A helical minibinder against a DUF7674 domain protein

The target was a DUF7674 domain-containing protein from Bacteroidota.

Target sequence: MENNNWTNLNNNKIKPKEFFSELTIEFPDLKTEIENQDYKMVHFRMEFFSDYNILQIKTKNITELKRCFDFQETRIEKLNSDLINALNVSYCESLLLGECAKEMTEIIKLMPPKLKKIYVEYEEYYNGLRKS

Starting binder sequence: SKEELKKKLSEEIIELKDQLEALKKHLERMKSMGGEDNPILQQAIAYTEEKIKRVEKKLKEVEEKLAEV

A model of the two together, with the target as the first chain:
């Protein structure tokens, strides 16, 4: 990183339109599904990416799975509040409750640190709902 | 075997009921946080309502299958 602290404004957050534009460039297989979904439906758009991640877990495509995790990891600090909520309520929840839920104990070991922290915290929150 | 199938379906029903209860509690929390005045929460609420519908449908299917065993 260049030493340009005066250019790192707090309002330099990524918004949903930009996030999904970048996502469909990096993951072209998702383009049709995401573009067919209303751009304001952030959680439904995010679910398509979650399903793609789950597909990589099912098919043991660890290289592509890591690419998915890295896409999230490099953006976590820049997400606006819409995207942070969708990261928890759609992405993490889909991994937690999806068809590969049993594999997640091992899969979290592959997650980069910021993403892992968010996932584990959401898992704790969700498990608290079950117990109450 | 029929016995193994009944056990598997019964365990799945328990899990689906637990998920449904947790999703409903999550939904209630989002609504109580001012969901009608916050577009972010409105989208999360809509998504969670859809998830609840999917779980309810799956639960009904599994219950019907168990009854046929």

All structures and all effects of sequence changes described here were inferred from computational predictions, not measured.

The first variant placed leucine in place of Ala22 and lysine in place of Leu23, both in the binder's first helix. Ala22 had rested against target Tyr126, while Leu23 only grazed target Glu93 and Tyr126. In the presence of the two mutations, predicted binding appeared enhanced. Leu22 reached across target Tyr126, Leu129 and Arg130, and Lys23 formed a salt bridge with target Glu93, although binder Glu15 and Gln19 lost their original contacts. A larger nonpolar side chain and a complementary charge probably each suited their surroundings, but their contributions could not be separated. This variant became the reference, the best design so far and the basis for further mutations.

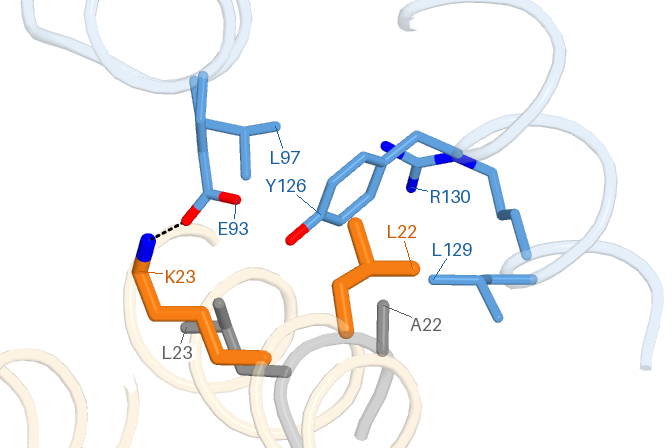
Leucine in place of Ala22 and lysine in place of Leu23, with old side chains in gray, new ones in orange, and target Glu93, Leu97, Tyr126, Leu129 and Arg130 in blue. In every panel, a dashed line is a polar contact in that particular model; the discussion ignores those that don't recur across predictions.

In the second helix, threonine was introduced in place of Gln43 and asparagine in place of Lys51. Gln43 had lain loosely beside target Lys40, Val42, His43 and Asp82, and Lys51 had formed a salt bridge with target Glu47. The binder carrying both roughly matched the reference in predicted binding and was not retained. Thr43 packed against target Met41 and His43, whereas Asn51 scarcely reached Glu47. Either the salt bridge mattered little or the new packing offset its loss.

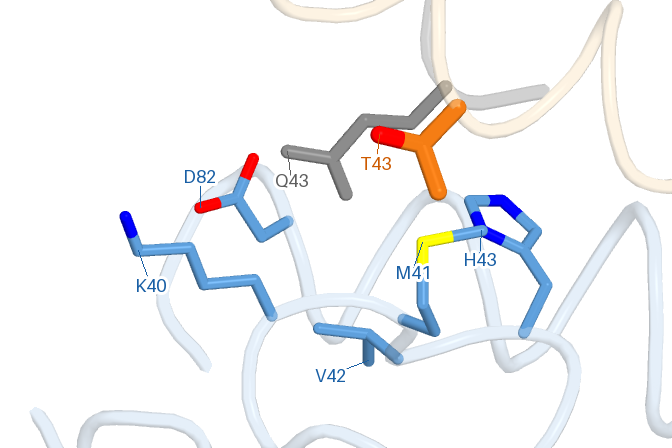
Threonine in place of Gln43, near target Lys40, Met41, Val42, His43 and Asp82.

The next variant had leucine in place of Tyr47. This second-helix tyrosine had packed against target His43, Phe44, Glu47, Val89 and Ser90, with hydrogen bonds to Glu47 and Ser90. Against the reference, the variant lost heavily on predicted affinity. Leu47 retained contact only with target His43 and Phe44, and binder Ile40 drew away from target Ser81 and Asn85. Leucine was probably too short to span the site, and it had no hydroxyl to offer the polar residues there.

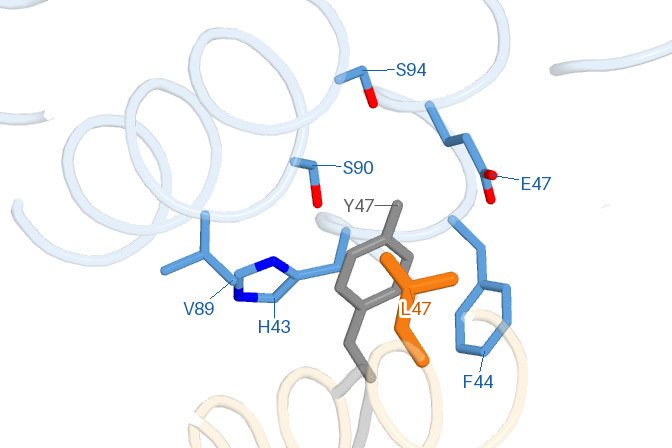
Leucine in place of Tyr47, among target His43, Phe44, Glu47, Val89, Ser90 and Ser94.

Arginine was then put in place of Tyr47, exchanging the ring and its hydrogen bonds for a long, positively charged side chain. The prediction, in short, was much worse binding. The complex could not be modelled reliably, so no new contacts could be assigned. Length and a possible pairing with target Glu47 apparently could not replace an aromatic ring in this partly nonpolar site.

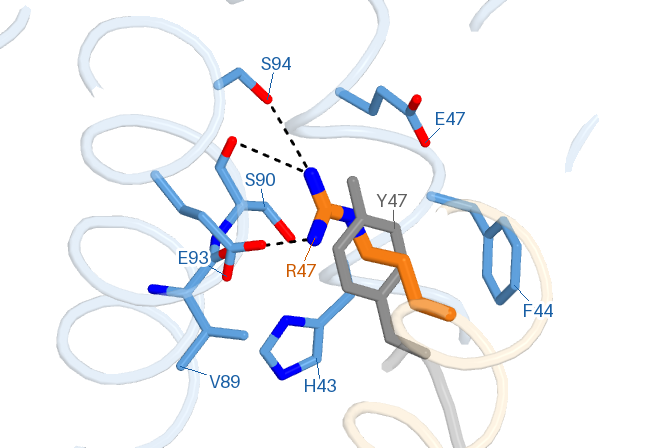
Arginine in place of Tyr47, with target His43, Phe44, Glu47, Val89, Ser90, Glu93 and Ser94.

Another variant combined arginine in place of Gln43 with valine in place of Tyr47, altering both the loose contact near target Asp82 and the extensive one around target Phe44. Relative to the reference, the pair was predicted to be strongly detrimental to binding. Again, no dependable arrangement of the two proteins emerged. The other substitutions of Tyr47 made the small valine the likelier cause, though this variant alone could not establish that.

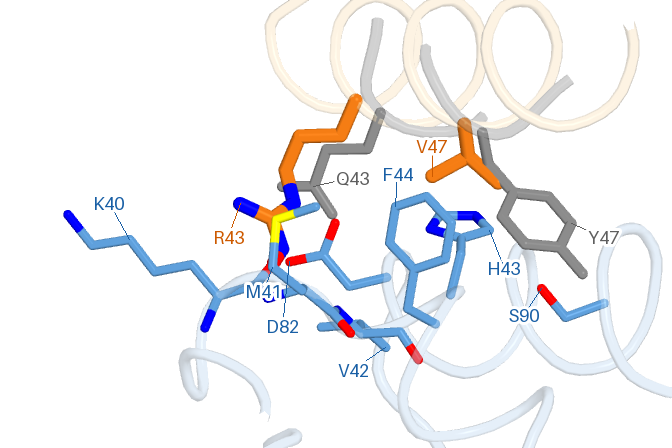
Valine in place of Tyr47 and arginine in place of Gln43, with target Lys40, Met41, Val42, His43, Phe44, Asp82 and Ser90.

Arginine in place of Gln43 was next examined alone, at the position where glutamine had only brushed target Asp82 and its neighbors. The mutation strengthened the modelled association, and the variant became the reference. Arg43 formed a salt bridge with target Asp82, which plausibly explained the gain, even though binder Tyr47 lost its hydrogen bond to target Glu47. The result also pointed to valine as the source of the preceding loss.

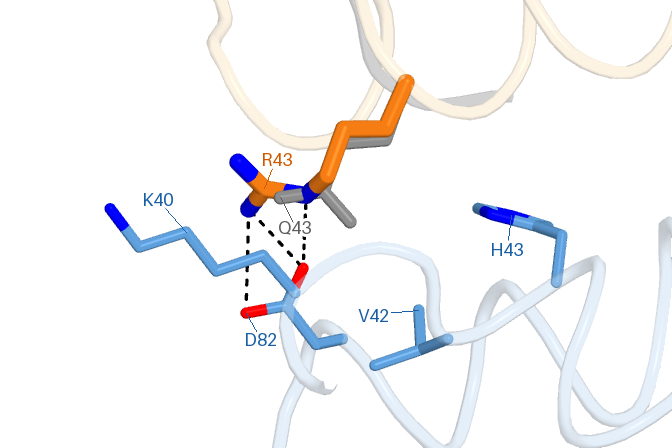
Arginine in place of Gln43, beside target Lys40, Val42, His43 and Asp82.

The following variant carried methionine in place of Glu15 and glutamine in place of Arg43. In the reference, Glu15 of the first helix had paired with target Lys102, and Arg43 with target Asp82. With these mutations present, predicted binding appeared diminished. Met15 found no stable partner, and Gln43 returned to glancing contacts. Reversing the earlier gain at position 43 might have been enough to account for the decline, leaving the effect of methionine uncertain.

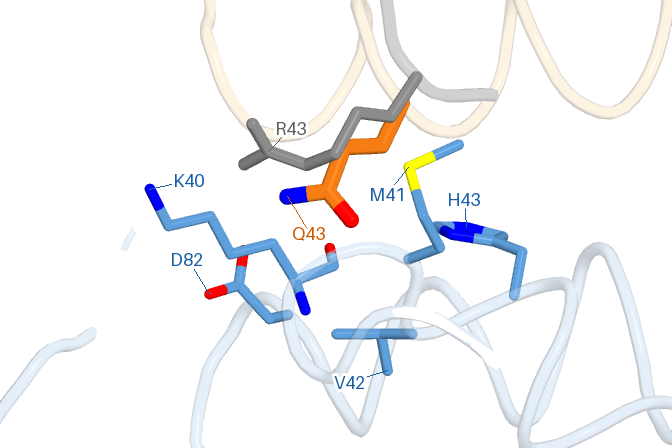
Glutamine in place of Arg43, near target Lys40, Met41, Val42, His43 and Asp82.

Phenylalanine was introduced in place of Arg29, a first-helix residue that had lain against target Tyr125. This binder was predicted to perform about as well as the reference, which was kept. Phe29 packed against the same tyrosine. A ring and an arginine side chain can both lie along an aromatic face, so the contact seemed not to depend on charge.

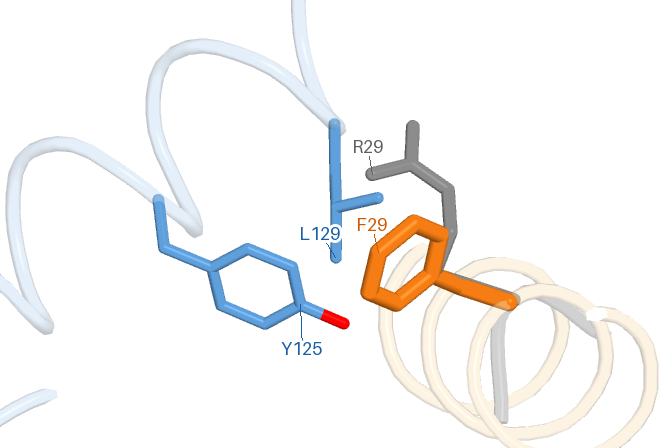
Phenylalanine in place of Arg29, with target Tyr125 and Leu129.

Glutamate in place of Arg43 reversed the charge of the residue that had paired with target Asp82. Against the reference, this variant lost on computed affinity. Glu43 packed against target Met41, Val42 and His43, and made hydrogen bonds to the backbone of the latter two and to the histidine side chain. These contacts evidently did not compensate for the salt bridge, perhaps because they brought a negative charge near Asp82.

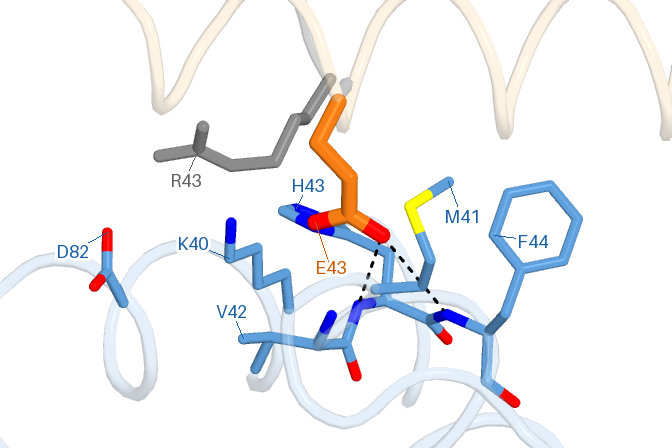
Glutamate in place of Arg43, among target Lys40, Met41, Val42, His43, Phe44 and Asp82.

Phenylalanine in place of Arg29 was then combined with aspartate in place of Asn38. Arg29 had touched target Tyr125, while Asn38, in the binder's loop, had no persistent contact with the target. The expected result was essentially no change in binding, and the reference stood. Phe29 again met Tyr125, and Asp38 stayed clear of the target. Binder Lys51 lost its salt bridge to target Glu47 without evident cost, suggesting that this pairing was secondary.

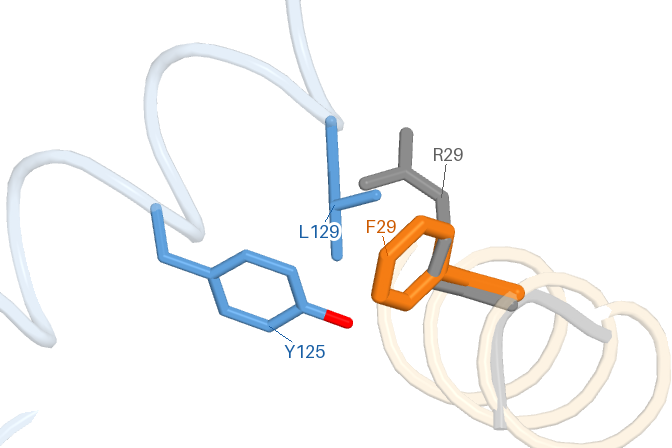
Phenylalanine in place of Arg29, drawn with target Tyr125 and Leu129.

A further variant had aspartate in place of Glu15 and lysine in place of Ile40. Glu15 had reached target Lys102, and Ile40, in the second helix, had packed against target Ser81 and Asn85. Together the mutations were predicted to be detrimental to binding. The shorter Asp15 hardly reached Lys102, while Lys40 hydrogen-bonded to target Ser81 and lay against Asp82 without forming a salt bridge. The lost charge pair, the altered packing or both could have been responsible.

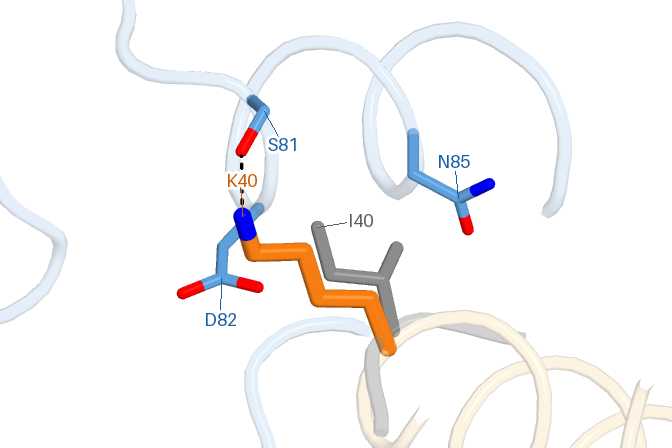
Lysine in place of Ile40, beside target Ser81, Asp82 and Asn85.

Histidine in place of Glu15 was paired with glutamate in place of Gln19. Glu15 had formed the salt bridge to target Lys102, and Gln19 had packed against target Leu97 and hydrogen-bonded to its backbone. Relative to the reference, these mutations strengthened the predicted association, and both were carried forward. His15 made hydrogen bonds to the backbone of target Leu97 and Gly98, while Glu19 kept the packing against Leu97. Engaging this backbone from position 15 may have been worth more than an exposed salt bridge, but neither mutation was tested alone.

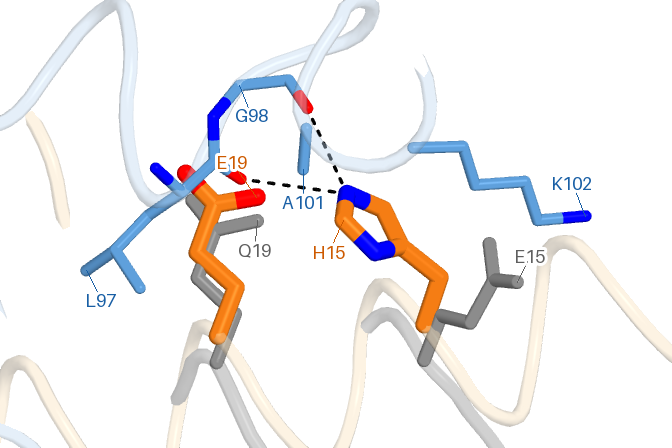
Histidine in place of Glu15 and glutamate in place of Gln19, with target Leu97, Gly98, Ala101 and Lys102.

On this new reference, phenylalanine in place of Arg29 was joined by aspartate in place of Glu50, in the second helix. The original residues had packed against target Tyr125 and Phe44, respectively. In the presence of both mutations, modelled binding appeared unaffected, and neither was adopted. Each new side chain kept its predecessor's partner, which suggested some tolerance of shape at both positions.

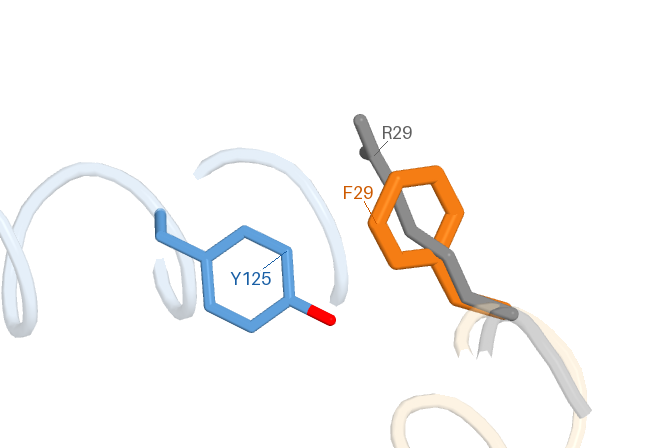
Phenylalanine in place of Arg29, next to target Tyr125.

Methionine in place of Lys23 was combined with valine in place of Ala44. Lys23 had paired with target Glu93, and Ala44, in the second helix, had sat against target Val89. This binder fell far short of the reference in predicted binding. Met23 only skimmed target Glu93, Leu97 and Tyr126, while Val44 still touched Val89. Binder Lys51 switched from target Glu47 to Glu93, and binder Lys25 lost its hydrogen bond to the backbone of target Ser132. Removal of the charge at position 23 and crowding by the branched valine were both plausible causes.

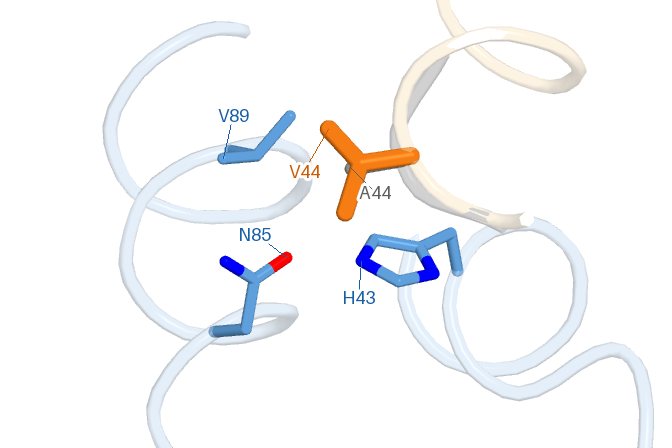
Valine in place of Ala44, with target His43, Asn85 and Val89.

Glutamate in place of His15 and alanine in place of Leu22 restored two starting residues. His15 had bonded to the backbone of target Leu97 and Gly98, and Leu22 had packed against target Leu97, Tyr126, Leu129 and Arg130. Against the reference, the variant lost by a wide margin on predicted affinity, and it yielded no trustworthy model of the complex. Shrinking Leu22 presumably removed much of the first helix's nonpolar contact, though the loss of the histidine could also have contributed.

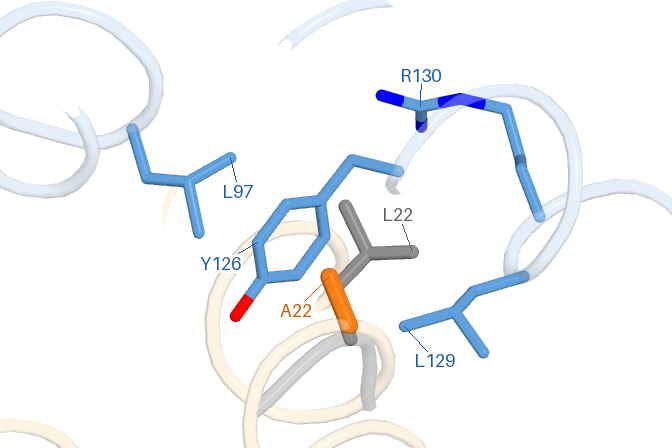
Alanine in place of Leu22, with the variant laid onto the reference's pose beside target Leu97, Tyr126, Leu129 and Arg130.

Glutamine was introduced in place of Asp18, a first-helix residue that had formed a salt bridge with target Arg130. The forecast for this single mutation was much weaker binding. Gln18 made no lasting contact, the binder shifted on the target, and binder Lys25 no longer packed against target Leu129. The charge pair had probably helped to hold the first helix in position.

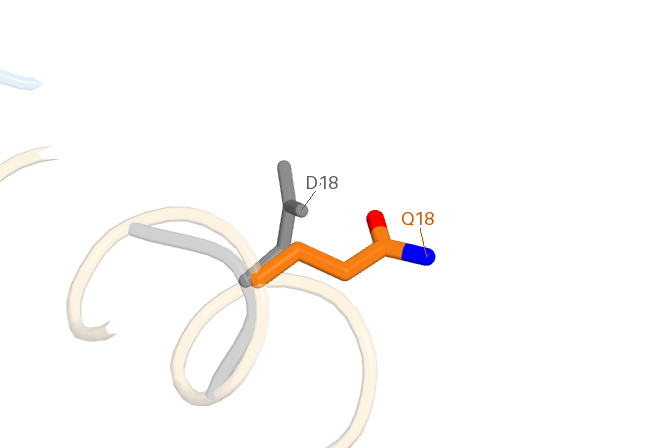
Glutamine in place of Asp18, with the reference binder laid onto the variant's pose and no target residue near enough to be drawn.

The best design overall therefore carried histidine in place of Glu15, glutamate in place of Gln19, leucine in place of Ala22, lysine in place of Leu23 and arginine in place of Gln43. It was predicted to bind far better than the starting binder, and its interface was modelled with confidence.

Final binder sequence: SKEELKKKLSEEIIHLKDELELKKKHLERMKSMGGEDNPILQRAIAYTEEKIKRVEKKLKEVEEKLAEV

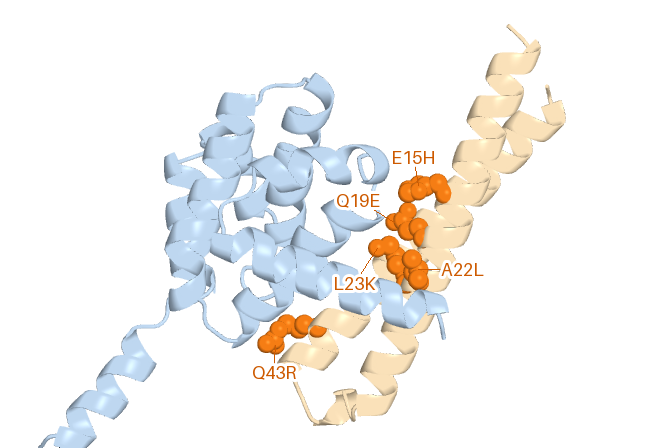
The whole final complex, with the target in pale blue, the binder in pale orange and the side chains that differ from the start as orange spheres.

The predictions favored a binder with a bulky packing residue on each helix and complementary charges around them. On the second helix this was Tyr47, with its ring against target His43, Phe44 and Val89 and a hydrogen bond to Ser90. On the first it was probably Leu22, against target Leu97, Tyr126, Leu129 and Arg130. Single mutations supported an acidic residue at binder position 18, facing target Arg130, and arginine at position 43, facing target Asp82.

Evidence from paired mutations also favored binder Lys23 opposite target Glu93, His15 and Glu19 beside target Leu97, isoleucine at position 40 and a small residue at position 44. Binder positions 29, 38, 50 and 51 tolerated the substitutions tried. The predictions argued against replacing Tyr47 with an aliphatic or basic residue, neutralizing Asp18 or putting an acid at position 43, and, less certainly, against shrinking Leu22, removing the charge of Lys23 or enlarging Ala44.